The starting design was a 63-residue minibinder, two helices followed by a loop at the C-terminal end, modelled against a short-chain alcohol dehydrogenase.

Target sequence: MSTILISGANRGIGLELARQFAADGWRVLGTARDPSTASELASISGAEVFTLDVTQRSSIEALCADLDGVPIDALIANAGIAVNLEAKPAEVTQADFLKVVETNTFAPLALAAALKPNLLAGKLRIATAMSSLMSSIGANDWGTQYTYRASKTGLNAVWSALAREWKADGIICTLLRPGLVATRMTNFNGIAVETSVAGMKKVVSGLTIADSGRIIGYDGTDVPW

Starting binder sequence: SEERRERLIENFEIHADHFRRQIARNPGDAEVQRDSRQFLEQAQNVIQLLREFGADNVDVTHI

Predicted starting complex, target first:
Amino acid sequence: MSTILISGANRGIGLELARQFAADGWRVLGTARDPSTASELASISGAEVFTLDVTQRSSIEALCADLDGVPIDALIANAGIAVNLEAKPAEVTQADFLKVVETNTFAPLALAAALKPNLLAGKLRIATAMSSLMSSIGANDWGTQYTYRASKTGLNAVWSALAREWKADGIICTLLRPGLVATRMTNFNGIAVETSVAGMKKVVSGLTIADSGRIIGYDGTDVPW
Amino acid sequence: SEERRERLIENFEIHADHFRRQIARNPGDAEVQRDSRQFLEQAQNVIQLLREFGADNVDVTHI
């Protein structure tokens, strides 16, 4: 039985990831910032709920203490935010920029680093993070979404560095692209979300060390840098 | 939040227009055709959710 940790698993793509991995017989360690709002996650047979705010060092430390000695085969650093995607350049605030970069770039790295002992104790040693088509400089010829793009491009950069550094440990560091998928805040619905998650689950379940350092879409295709 | 909804819709209309242009400009490239049509459909789905449920009830974190 394989164990997967999914951050931000209480709604949206994260919740659907938890559902589908649990249905495949994985032990799911799902996180939420506020476990009292994670009733759907808690209802999944084979899923366990943990408190995590990926932006708080003390919260990451508490999670690691709760999971001390627990082998983890795969990580999906999925927790993230999108703030004021519609902002024009002059409307982008420093506060929003720093918050989005902290959550989408720094926090996945900090979480992976904190859970490295658990990954080394696992058999598969898969470390993935949720990226985006918006992270691609090469595919960007229409602009928009300045803060979000910066944060996801930054994530690609740090995960690429992580892939090189952790190769000696046999840890597979791969970025995922879910597609342009919006979800309802209060309920998870829609075939597009289920399709994206099924694709990403197939990608994660099939990863080998040759895939470390790649950005792979839910459809199995490479994402341009 | 009505203004935010309309600005978000406008933002994703720019995505849709980009993919329409890729389709039109690359008629002989099967890979561009397939990928651009997939992304266009996805952008249209985001716009539809925003119109139906409003900005405060749609999570756009994963785009």

All structures here were computed, and every effect reflects a prediction about the interface rather than a measurement.

The binder's first helix lay along target loops carrying L85, E86, D141 and W142. Its second helix crossed the target's R177, L180 and A182 and passed close to Y218 and D219. The binder's tail made backbone hydrogen bonds with target V181, T183 and M185, then ended among the target's I13, L85 and Y148. Each mutant was built on the current lead, meaning the best design so far, and compared with it.

What H18W did, basically, was leave predicted binding about where it was. In the binder's first helix, H18 had hydrogen-bonded to target D141 and rested against target W142. Tryptophan gave up the hydrogen bond but lay against both residues, so the broader ring may have made up for the lost polar contact. The starting design remained the lead.

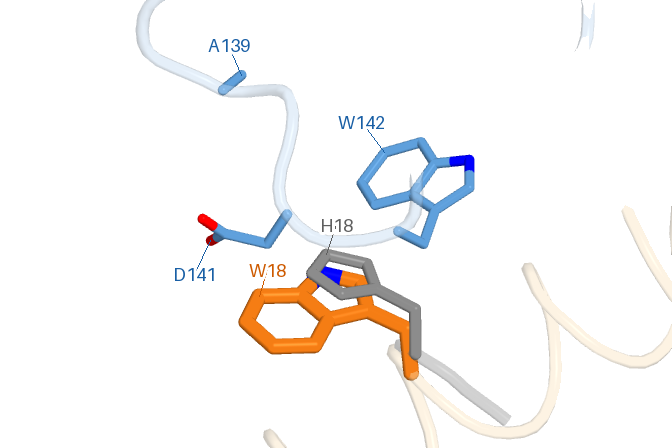
H18W beside target A139, D141 and W142, with the old side chain in gray, the new one in orange and the target's residues in blue. Here and below, any dashes link polar atoms that lie close in one sampled model; the text counts only contacts that most of the models share.

V46W probably impaired binding severely, according to the prediction, and was dropped. The small valine on the second helix had sat against target A182, and with tryptophan there the binder could not be placed on the target with confidence. That left no new contacts to interpret, though a likely reason is that the helix ran too close to the target loop to admit such a large ring.

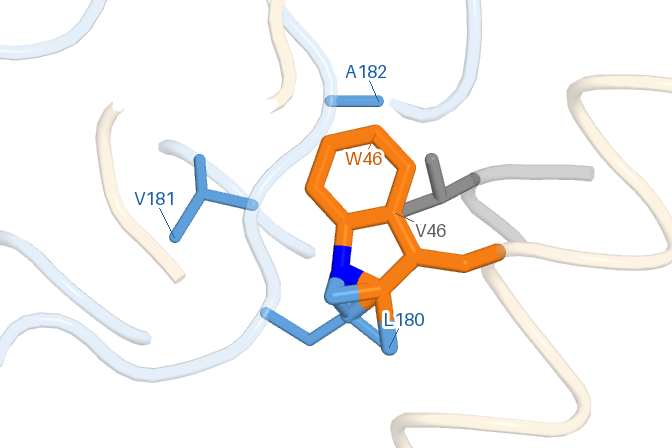
V46W with target L180, V181 and A182.

Predicted binding by the Q42E mutant resembled that of the current lead. Q42, on the second helix, had touched target L180 and hydrogen-bonded to its backbone and to target Y218. Glutamate kept all of this, adding a salt bridge to target R177 and contact with G179, while some first-helix contacts shifted. The cost of taking a charge out of water may have offset the new bridge. The change was not kept.

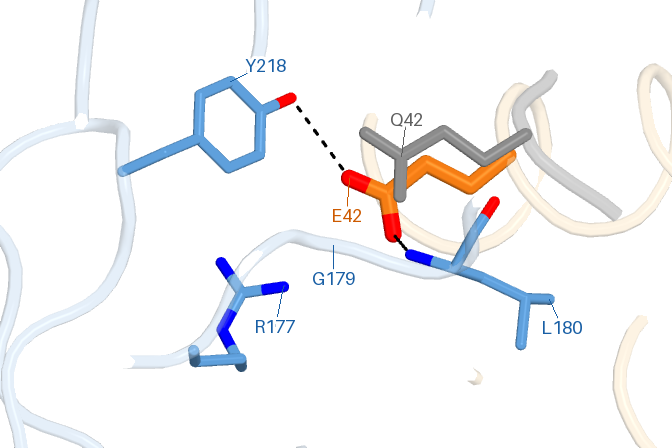
Q42E with target R177, G179, L180 and Y218.

The F39D mutant's computed affinity for the target was far higher than the current lead's. F39, also on the second helix, had leaned on target L133 and R177. Aspartate traded that packing for a salt bridge with R177, and elsewhere binder F19 came into contact with target L180. The arginine apparently suited a small acidic partner at this position much better than an aromatic ring. This mutant became the lead.

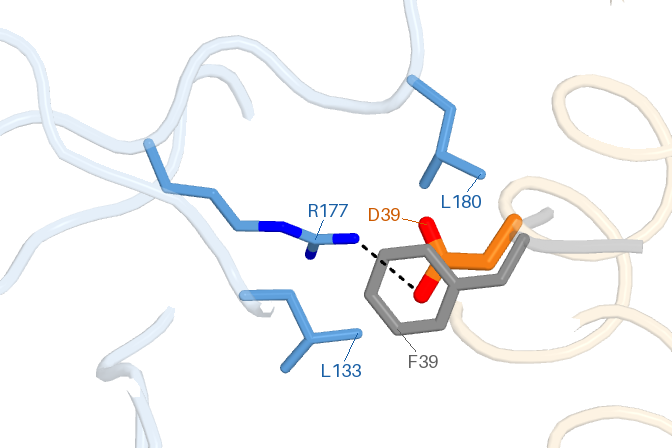
F39D with target L133, R177 and L180.

As for Q42E, now made alongside D39, the binder ended up with weaker predicted binding. Glutamate again preserved glutamine's hydrogen bonds to the target's L180 backbone and Y218, but this time it formed no salt bridge with target R177. With binder D39 already paired to that arginine, a second acid one helical turn away plausibly brought the cost of a charge without the reward. A change that was harmless in one background was costly in another, and Q42 stayed.

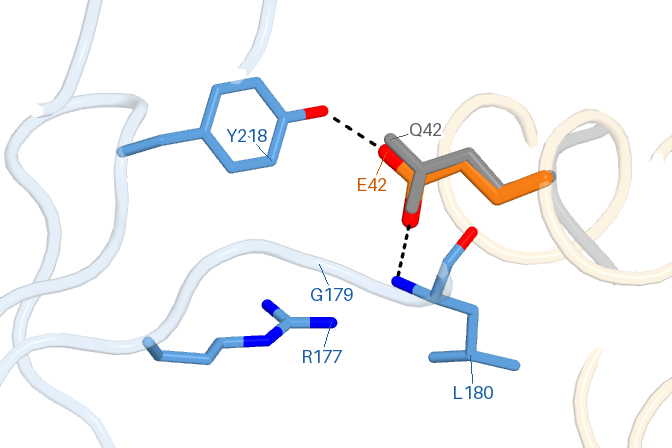
Q42E, shown with target R177, G179, L180 and Y218.

What H62E did was reduce predicted binding, so it was set aside. Near the end of the tail, H62 had nestled against target I13 and P178 and hydrogen-bonded to target N78. Glutamate lost these side-chain contacts and held only the backbone hydrogen bond to target V181. A carboxylate was probably a poor match for a spot lined by isoleucine and proline.

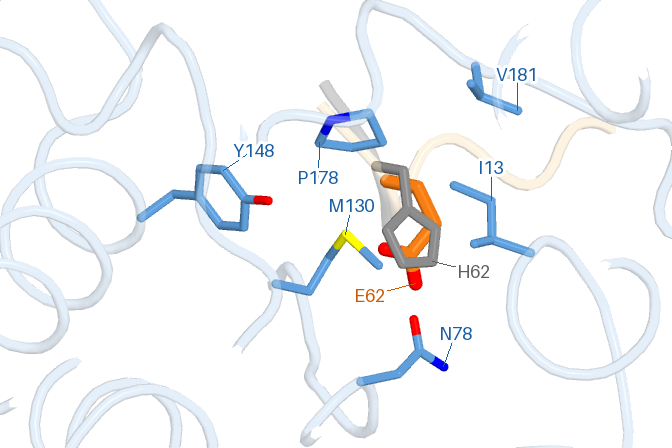
H62E among target I13, N78, M130, Y148, P178 and V181.

Together, H18K and I63H were predicted to impair binding badly. Binder H18 had engaged target D141 and W142, while the terminal I63 had fitted against target L85, M134 and Y148, its backbone hydrogen-bonded to target S132. The double mutant had no reliable bound arrangement. Putting a polar ring in that largely hydrophobic site is one possible cause, but neither change was tested alone, so the blame could not be assigned. Neither was kept.

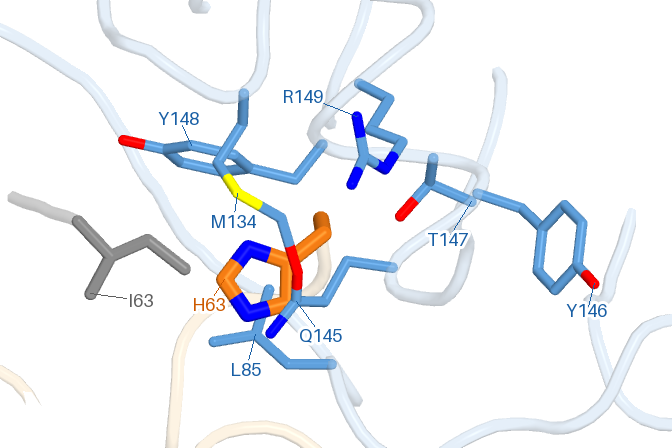
I63H, with the mutant laid onto the earlier design's pose, beside target L85, M134, Q145, Y146, T147, Y148 and R149.

Modelled binding by the Q42D mutant was similar to that of the current lead, which stayed in place. The shorter aspartate only grazed target L180 and Y218 and lost glutamine's hydrogen bonds, and binder Q38 lost its bond to Y218 too. Those bonds therefore seemed dispensable. Aspartate may have escaped glutamate's penalty by holding its charge farther back from the target surface.

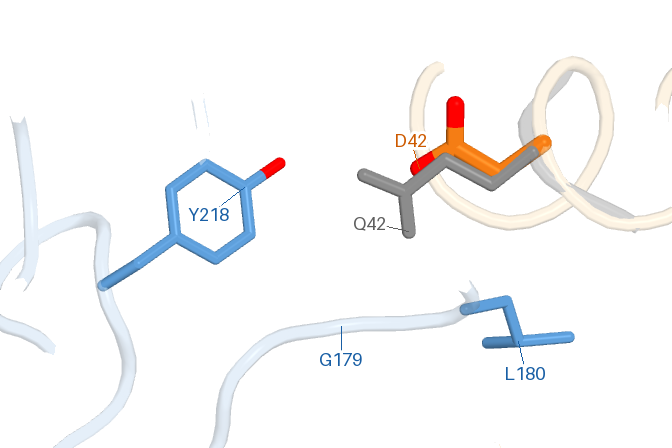
Q42D with target G179, L180 and Y218.

Seemingly, the D59F mutant's predicted affinity was about the same as the current lead's. In the tail, D59 had formed a salt bridge with target R11 and touched target M185. Phenylalanine replaced the bridge with packing against the target's R11, M185 and F188, and the backbone hydrogen bond to target T183 survived. Extra nonpolar contact appeared to be a fair exchange for the charge pair, and D59 was retained.

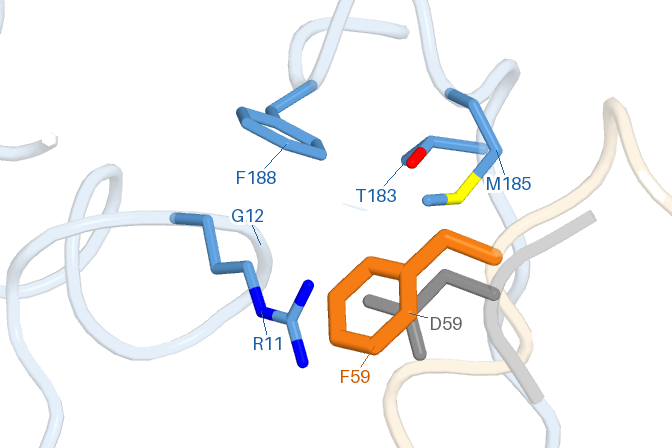
D59F with target R11, G12, T183, M185 and F188.

As for D59P, the binder ended up binding far worse in the model, and the change was discarded. Proline kept the backbone hydrogen bond to target T183 and pressed against that residue, but it lost the bridge to target R11 and the contact with M185. Several first-helix contacts went too. Since phenylalanine had managed without the bridge, the likelier problems were the missing packing and proline's restriction of the tail's shape.

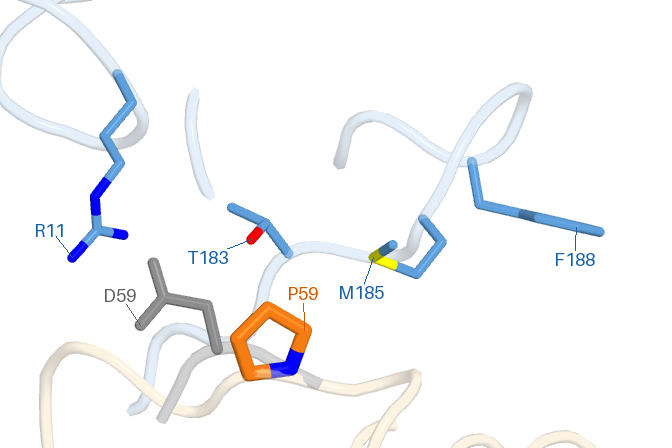
D59P with target R11, T183, M185 and F188.

Q38R basically left expected binding as it was. On the second helix, Q38 had touched and hydrogen-bonded to target Y218. Arginine did both and added a salt bridge to target D219, but it also brought its positive charge near target R177. Attraction and repulsion may have roughly cancelled on this patch of mixed charge, and the lead did not change.

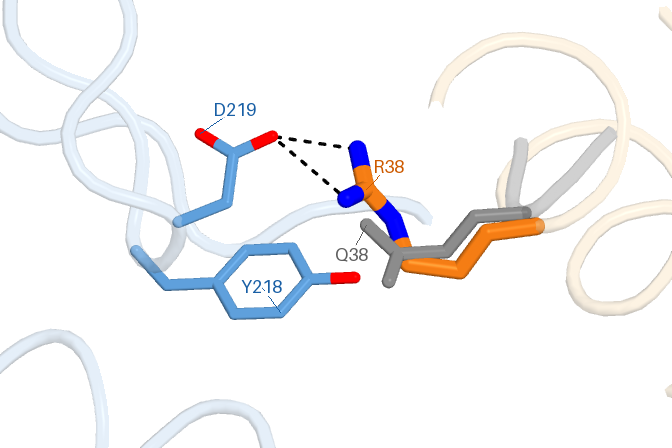
Q38R with target Y218 and D219.

V58Y probably weakened binding a great deal, going by the prediction. In the tail, V58 had only brushed target A182, T183 and M185. Tyrosine made fuller contact with target T183 and R184, yet binder H15, F19 and Q42 all came away from target L180, which binder V46 and I63 now touched. The bulky ring may have gained its local contacts by shifting how both helices sat. Valine stayed.

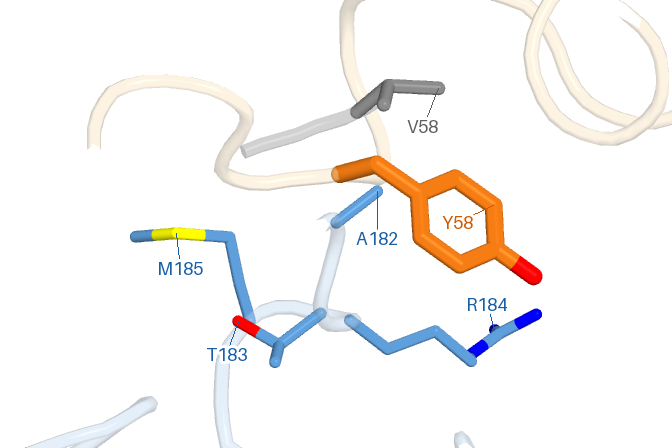
V58Y with target A182, T183, R184 and M185.

Predicted binding by the V60L mutant surpassed that of the current lead. Both valine and leucine at this tail position rested on target L85, and the only difference elsewhere was a lost contact between binder T61 and target I81. The contacts did not explain the gain, although the longer leucine may have fitted L85 more snugly. V60L joined F39D in the lead.

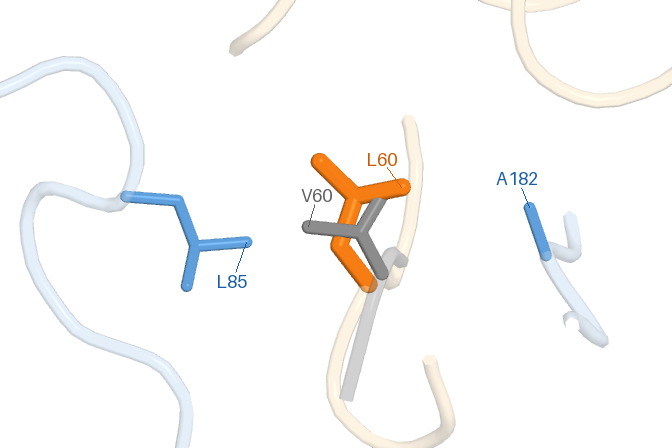
V60L with target L85 and A182.

With N11D and I14L together, the computed affinity was higher than the current lead's. In the first helix, N11 had hydrogen-bonded to the backbone of target L85. Aspartate instead made a salt bridge with target K88 while still touching T144. At binder position 14, leucine lay against target W142 just as isoleucine had. The new charge pair was the more visible difference, but the two contributions could not be separated. Both changes were carried forward.

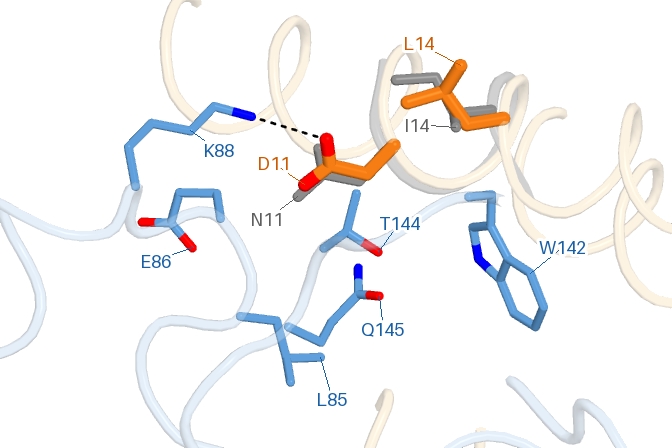
N11D and I14L with target L85, E86, K88, W142, T144 and Q145.

As for L60G, the binder ended up with much poorer predicted binding, and leucine was kept. Removing the side chain removed its contact with target L85. Glycine made a backbone hydrogen bond to target T183 instead, while binder V46 and L49 both left target A182. This suggested that a hydrophobic side chain at position 60 helped hold the tail and the neighbouring helix in place, something a flexible glycine could not do.

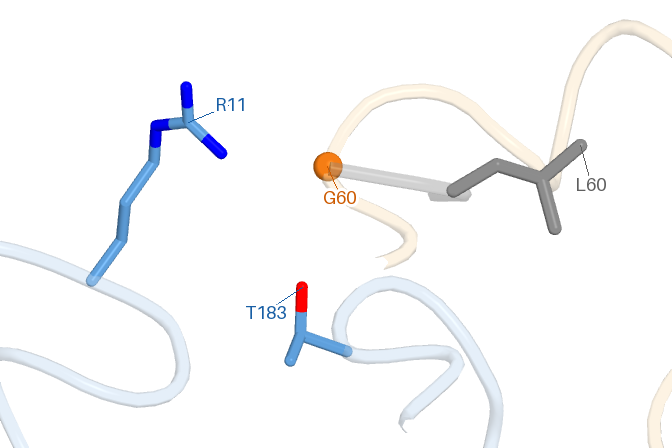
L60G, with the old binder laid onto the new pose, beside target R11 and T183.

What H62V did, in essence, was leave predicted binding unchanged, and it was not adopted. Valine preserved histidine's contacts with target I13 and P178 and the backbone hydrogen bond to target V181, which it now also packed against. Read alongside the glutamate mutant, this implied that the site needed an uncharged side chain able to pack there more than it needed histidine itself.

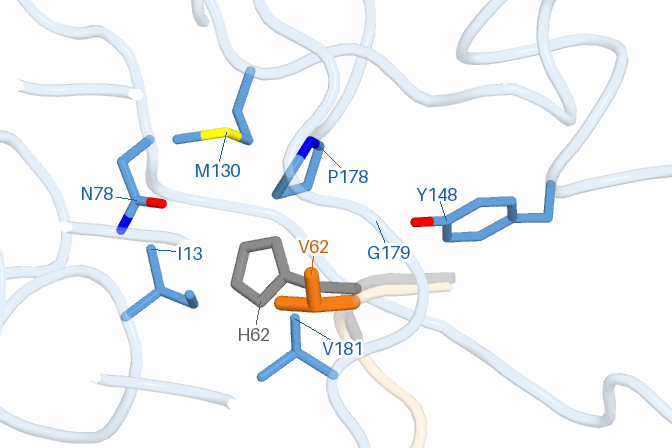
H62V among target I13, N78, M130, Y148, P178, G179 and V181.

The best design overall carried N11D, I14L, F39D and V60L. It was predicted to bind far better than the starting design, and its interface was modelled with confidence.

Final binder sequence: SEERRERLIEDFELHADHFRRQIARNPGDAEVQRDSRQDLEQAQNVIQLLREFGADNVDLTHI

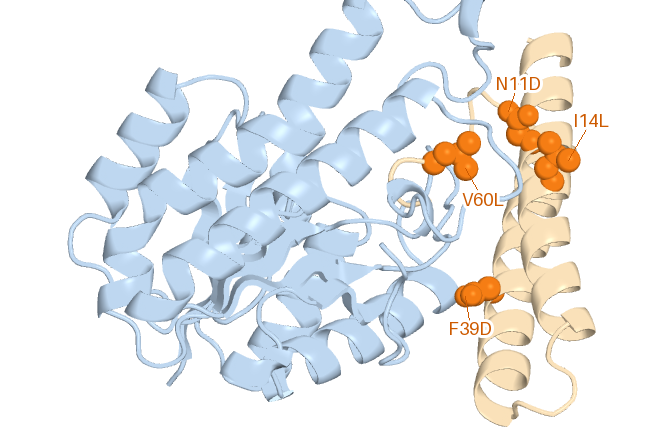
The whole final complex, with the target in pale blue, the binder in pale orange and the side chains that differ from the start as orange spheres.

Against this target, the predictions favor acidic side chains that each have a positive partner. The clearest case is aspartate at binder position 39, facing target R177. Aspartate at 11, facing target K88, is favored in combination with leucine at 14 against target W142. The predictions also favor a tail that hydrogen-bonds through its backbone to target V181, T183 and M185 and is held by packing: leucine at 60 on target L85, and histidine or valine at 62 against target I13 and P178. Isoleucine at 63 sits among target L85, M134 and Y148 and looks worth keeping, though it was never changed alone.

Other binder positions allow some choice, including histidine or tryptophan at 18, glutamine or arginine at 38, glutamine or aspartate at 42, and aspartate or phenylalanine at 59. The predictions argue against large aromatic rings in place of the valines at 46 and 58, proline at 59, glycine at 60, glutamate at 62, the pairing of H18K with I63H, and glutamate at 42 once position 39 is already paired with the target's arginine.